# Fitting a nanobody to a probable iron-trafficking protein

A surface that mixes aromatic rings with amides and charges poses an awkward chemical problem. Covering the rings sheds water favorably, but any polar group buried alongside them needs a new hydrogen-bond partner. This nanobody faced such a site on a probable Fe(2+)-trafficking protein from Psittacicella. All structures here were computed, so every binding outcome is a prediction rather than a measurement.

Target sequence: MTRMVFCQYLNKEAPGLPAQFYPGEIGKRIFENISAEAWAIWLKKQTMLVNEHHYNLMNLEHRKILEQAMVDFLFNGKDVTVKGYVAPEKEEQEQEQGEGRFKAL

Starting nanobody: QVQLVESGGALVQPGGSLRLSCAASGFTEPILTMRWYRQAPGKEREWVAGMKVVNGETSYEDSVKGRFTISRDDARNTVYLQMNSLKPEDTAVYYCNVYTEENYWGQGTQVTVSS

A model of the two together, with the target as the first chain:
Amino acid sequence: MTRMVFCQYLNKEAPGLPAQFYPGEIGKRIFENISAEAWAIWLKKQTMLVNEHHYNLMNLEHRKILEQAMVDFLFNGKDVTVKGYVAPEKEEQEQEQGEGRFKAL
Amino acid sequence: QVQLVESGGALVQPGGSLRLSCAASGFTEPILTMRWYRQAPGKEREWVAGMKVVNGETSYEDSVKGRFTISRDDARNTVYLQMNSLKPEDTAVYYCNVYTEENYWGQGTQVTVSS
Repeated sequence: MTRMVFCQYLNKEAPGLPAQFYPGEIGKRIFENISAEAWAIWLKKQTMLVNEHHYNLMNLEHRKILEQAMVDFLFNGKDVTVKGYVAPEKEEQEQEQGEGRFKAL
Repeated sequence: QVQLVESGGALVQPGGSLRLSCAASGFTEPILTMRWYRQAPGKEREWVAGMKVVNGETSYEDSVKGRFTISRDDARNTVYLQMNSLKPEDTAVYYCNVYTEENYWGQGTQVTVSS
């Protein structure tokens, strides 16, 4: 029986990953909240980013950039391959969306 | 203190309509998705509808498509489920869910569709 998750990227229930492929707490969040389909889409996007920006996965700073792009793509509704995208810097203020609120339209 | 309070559940005849409300308060982190679930007696809780906050995208379980509509009123911090053309198989306790990086659940509101 295929494990189903509510996929935060697809906004629907869909088959989840068979295991936690990404390490750490972010990997657990992905395992619990992201479908296998969405993960495959991210992996293709990651490859495009690596090729376009010549990222070196042995470089820690490049991995941090890719990790933030992954989170933004999967959870925060951002298209990380759009021309002009800049990964948030790590000192960027977290308080911008600090209260859990519905914004008025 | 995070609170989710559902209301609007009632006894209704087949073919009738109801509008469920879920009032949200106390959230300190950005809300990412809002969802409705239901649980019929002796069954597992099942997903019904969802909304992505960033762009308003909605989605529905197949058996309710065209009959149920999820919406929100940001001024009131409230999410709704408009249920039309109700059937006896829609009888369940309906739960509101909000995801921030954690899941929050309401207490549920009973919907009974019966003659």

Numbering runs sequentially along each chain, without an antibody scheme. At the start, the binder's R35 and framework W47 lay against target F6, while binder T33, K52, E57 and S59 hydrogen-bonded along the target's Q8–N11 stretch. From CDR3, Y99 and E101 reached target R29. A script chose the edits, and each candidate was compared with the baseline, the best design up to that point.

## 1. T28→S

T28→S made for a worse predicted binder. This CDR1 threonine had only grazed target G98. Serine, a methyl group smaller, kept no lasting contact, and the binder settled differently. So faint a contact hardly explains the loss.

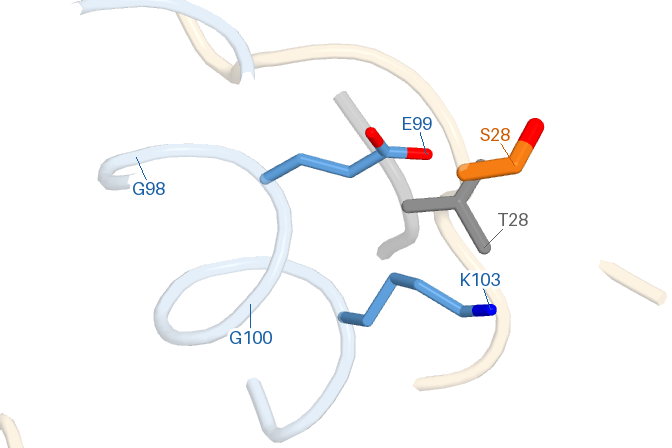
T28→S near target G98, E99, G100 and K103, with the old side chain gray, the new one orange and target residues blue. These views use one predicted model apiece and draw its polar contacts as dashes; the text follows the consensus of the predictions, so the two can differ.

## 2. T33→Q/E101→F

With T33→Q/E101→F, modelled engagement fell sharply, and the binder could not be placed reliably. In CDR1, T33 had hydrogen-bonded to target Q8; in CDR3, E101 had formed a salt bridge with target R29. Glutamine moves the polar group farther out and phenylalanine has no charge, so either edit could have contributed.

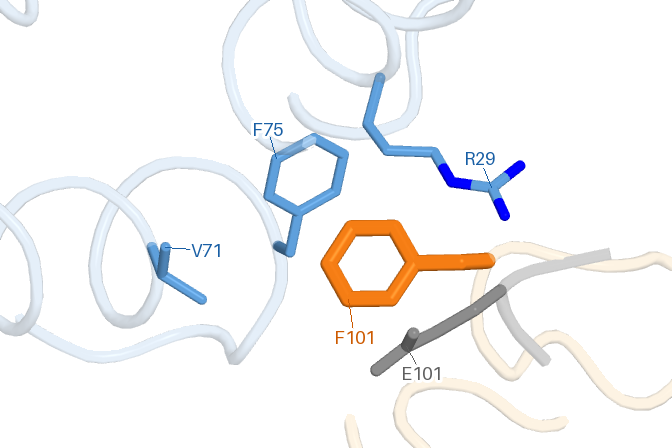
E101→F beside target R29, V71 and F75.

## 3. F27→H/Y99→G

Consider F27→H/Y99→G: predicted affinity dropped far below the baseline, with no dependable docking. CDR1's F27 had merely brushed target R101, whereas Y99 had rested against target Q8 and N33 and hydrogen-bonded to R29. Losing that whole side chain is the likelier cause, though the pair cannot prove it.

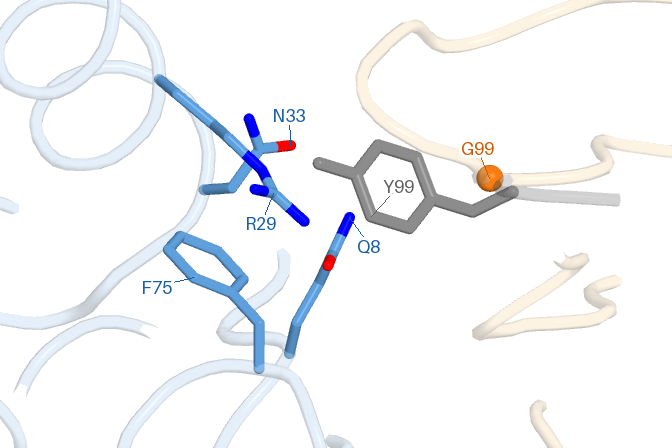
Y99→G among target Q8, R29, N33 and F75.

## 4. P30→I

The prediction placed P30→I far below the baseline, without a credible binding arrangement. This CDR1 proline had no persistent target contact to lose. Proline restricts the backbone, so the loop's shape may have mattered.

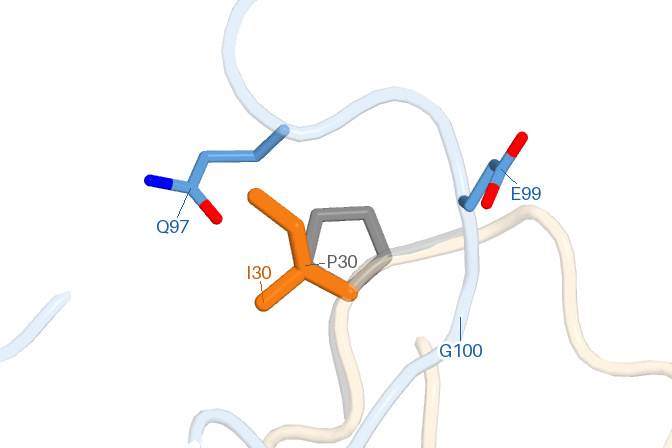
P30→I laid onto the earlier design's pose, near target Q97, E99 and G100.

## 5. E29→D/Y99→Q

Recognition was expected to deteriorate greatly with E29→D/Y99→Q, and no clear complex emerged. The binder's E29, in CDR1, had not been holding the target. Glutamine at 99 can still hydrogen-bond but lacks the broad ring that covered target Q8 and N33. That is a plausible cost, although the edits were not separated.

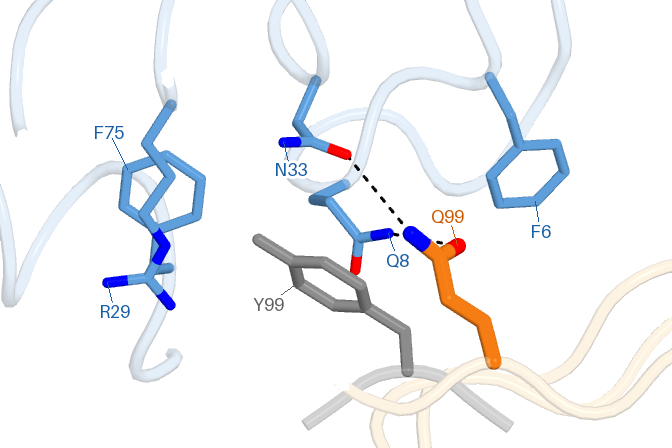
Y99→Q with target F6, Q8, R29, N33 and F75.

## 6. F27→G

Put simply, F27→G was predicted to make the binder stick more tightly. The ring's glancing contact with target R101 gave way to a hydrogen bond from the glycine backbone. The binder also repositioned, bringing its T33 against target Q8 and its R72 against target F102. Glycine's small size and flexibility may have allowed this fit. This candidate became the baseline.

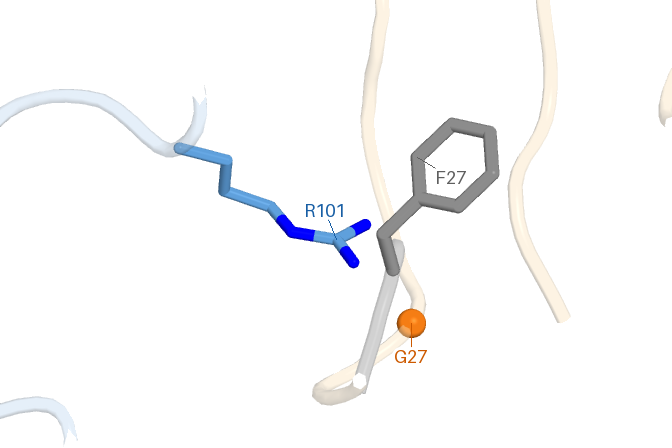
F27→G beside target R101, with the old binder laid onto the new pose.

## 7. L32→I

L32→I made for a better modelled binder. Leucine at this CDR1 position had only skimmed target R29, F75 and N76, while isoleucine sat firmly against F75. The two are isomers, but isoleucine branches nearer the backbone, which apparently suited the aromatic ring. The edit joined F27→G in the baseline.

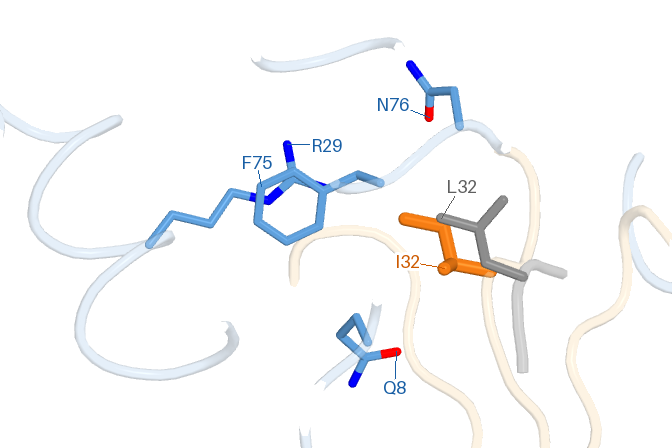
L32→I among target Q8, R29, F75 and N76.

## 8. G50→W

The computed effect of G50→W was a steep decline, leaving the binder's placement uncertain. This CDR2 glycine had hydrogen-bonded to target N11 through its backbone. Such a close approach probably leaves no room for an indole ring.

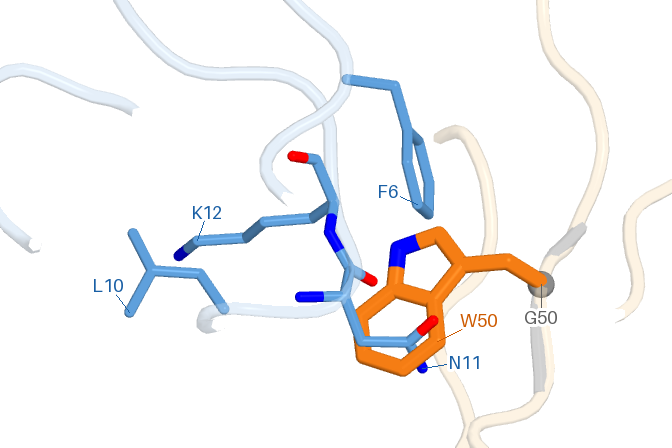
G50→W laid onto the earlier design's pose, by target F6, L10, N11 and K12.

## 9. R35→N/T58→L

For R35→N/T58→L, predicted affinity was much lower and the docking unresolved. R35, in CDR1, had lain against target F6, while CDR2's T58 only grazed target N11. Arginine's long chain and flat, charged tip suit an aromatic neighbor, and asparagine may fall short. A cost from the leucine cannot be excluded.

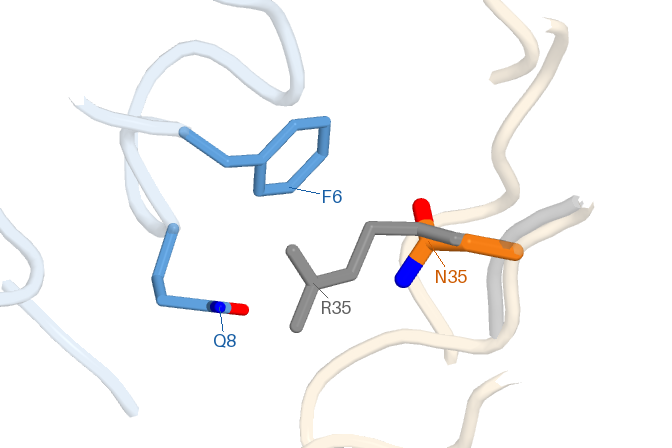
R35→N laid onto the earlier design's pose, near target F6 and Q8.

## 10. P30→I/E101→D

P30→I/E101→D came out below the baseline in the prediction. Isoleucine picked up faint contacts with target R101 and K103. The binder's E101 had still leaned on target R29, though without the salt bridge, and the shorter aspartate scarcely reached it. P30→I had also lost on its own, so the shortening cannot simply take the blame.

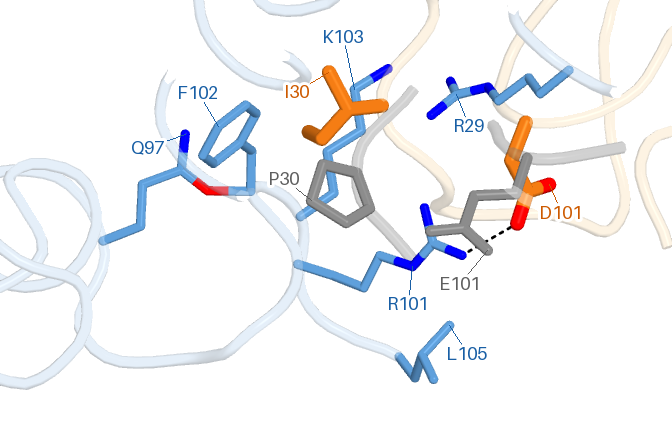
P30→I/E101→D with target R29, Q97, R101, F102, K103 and L105.

## 11. E57→F

With E57→F, recognition was expected to suffer badly, and no trustworthy complex formed in the model. This CDR2 residue had bonded to target N11 through its backbone, which phenylalanine could in principle also do. The bulky, nonpolar ring may have disturbed the loop presenting that backbone.

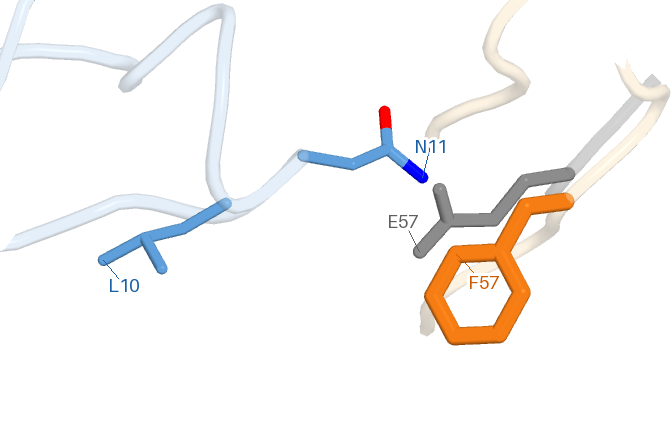
E57→F next to target L10 and N11.

## 12. T58→A

In the model, T58→A left the binder sticking about as before. Threonine and alanine both made only marginal contact with target N11, suggesting that this CDR2 hydroxyl contributed little. The baseline kept threonine.

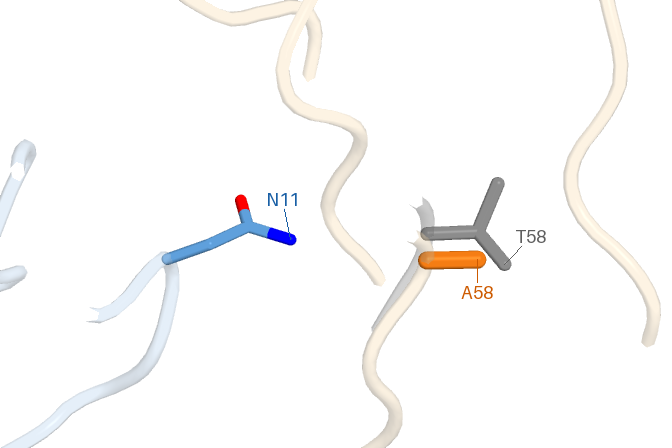
T58→A beside target N11.

## 13. T33→H/K52→R

T33→H/K52→R made for a far worse predicted binder, with no well-defined placement. T33 had touched target F6 and hydrogen-bonded to Q8. CDR2's K52 had lain along target Y9 and N11, bonding to the Y9 backbone. Both replacements are bulkier, and either might have crowded these close polar contacts.

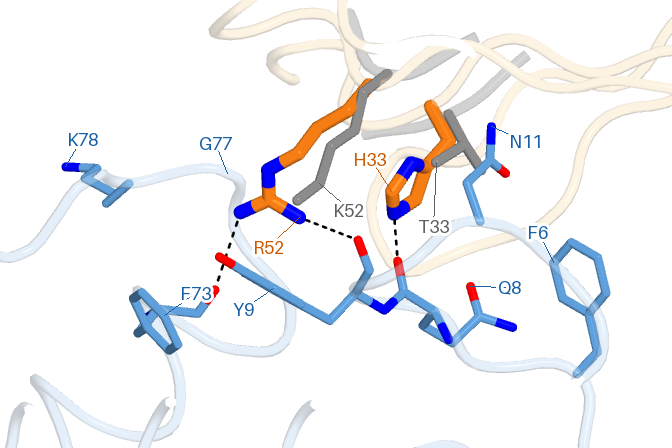
T33→H/K52→R with target F6, Q8, Y9, N11, F73, G77 and K78.

## 14. M51→N/E101→V

Under M51→N/E101→V, modelled engagement improved. CDR2 position 51 only brushed target N11, before and after. Valine at 101 made less contact with target R29 than glutamate had, and binder K52 stopped resting against target Y9. These contacts do not explain the gain, and neither edit can claim it alone. Both entered the baseline.

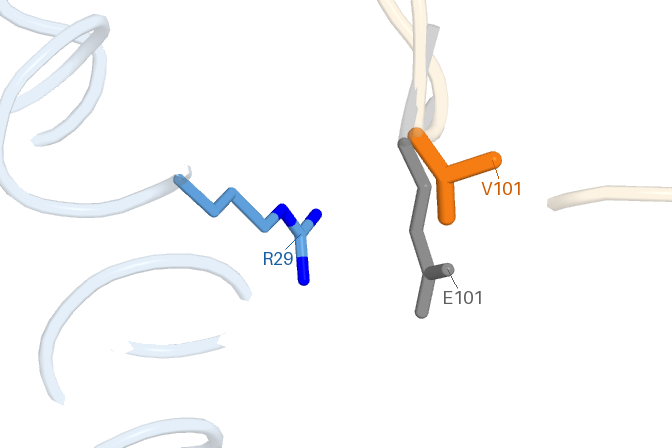
E101→V beside target R29.

## 15. G27→M/I31→Y

Next, G27→M/I31→Y lowered predicted affinity greatly. Neither CDR1 position held a lasting target contact before or after, as glycine's bond to target R101 had already gone. The binder nevertheless moved. Added bulk may have reshaped the loop, but the contacts offer no direct explanation.

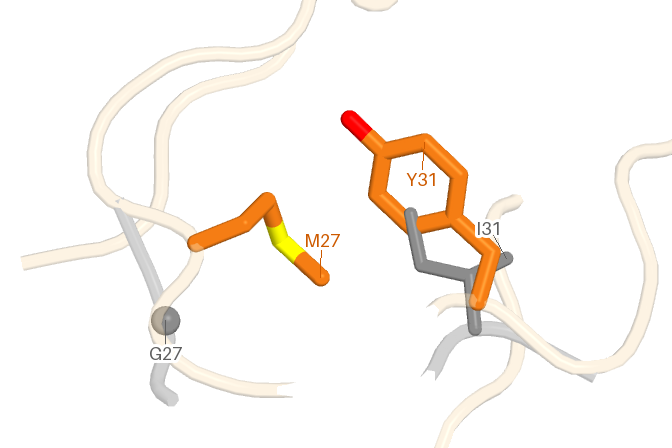
G27→M/I31→Y with the old binder laid onto the new pose and no target residue close enough to draw.

## 16. Y99→R

The calculation put Y99→R far beneath the baseline and found no convincing docking. By then the tyrosine lay against target Q8, N33 and F75 and hydrogen-bonded to R29 and N33. Arginine would bring a positive charge close to target R29 while giving up the ring. This single edit supports the idea that losing tyrosine also hurt the earlier glycine and glutamine candidates.

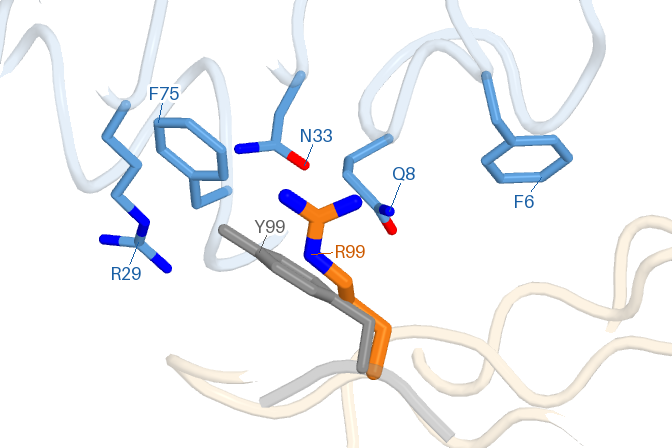
Y99→R laid onto the earlier design's pose, among target F6, Q8, R29, N33 and F75.

## 17. I32→L

Recognition was predicted to weaken with I32→L. Leucine still lay against target F75, but binder T100 lost its backbone hydrogen bond to target R29. Isoleucine's advantage may therefore include helping to position the neighboring CDR3. It stayed in the baseline.

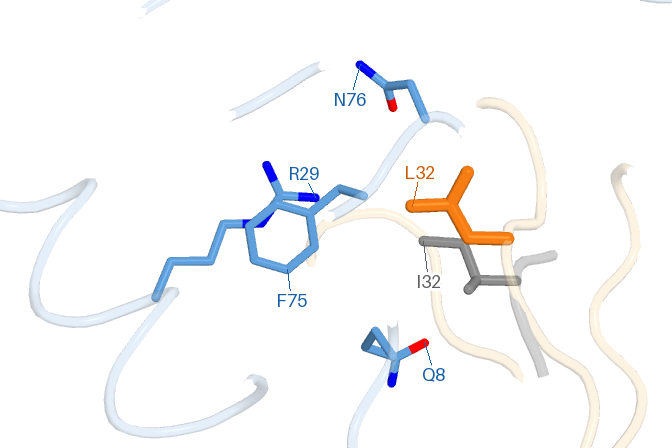
I32→L among target Q8, R29, F75 and N76.

## What this target wants

The best design carried F27→G/L32→I/M51→N/E101→V. It was predicted to bind far better than the start, with a confidently modelled interface.

Final nanobody: QVQLVESGGALVQPGGSLRLSCAASGGTEPIITMRWYRQAPGKEREWVAGNKVVNGETSYEDSVKGRFTISRDDARNTVYLQMNSLKPEDTAVYYCNVYTVENYWGQGTQVTVSS

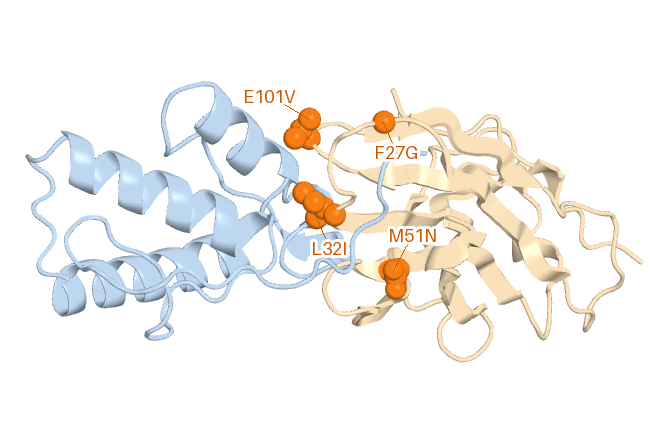
The whole final complex, with the target pale blue, the binder pale orange and side chains that differ from the start as orange spheres.

The predictions favor covering the target's aromatic rings with well-fitted side chains: the binder's β-branched I32 against F75, and its T33, R35 and W47 around F6. They also favor tyrosine at binder position 99, whose ring and hydroxyl together serve target Q8, R29, N33 and F75. The adjacent T100 backbone adds a bond to R29, and the best design did without the original salt bridge.

Along the target's polar stretch, the models favor close hydrogen bonding. Compact T33 meets Q8, slender K52 reaches the Y9 backbone, and S59 joins the backbones of G50 and E57 in holding N11. Nearby, binder V54 rests on target G77.

The predictions argue against large rings at binder positions 50 and 57, against replacing Y99 and, less certainly, against enlarging 33 or 52 or shortening 35. They also favor G27, T28 and P30 in CDR1, where residues with little direct contact still appeared to influence how the whole binder sat.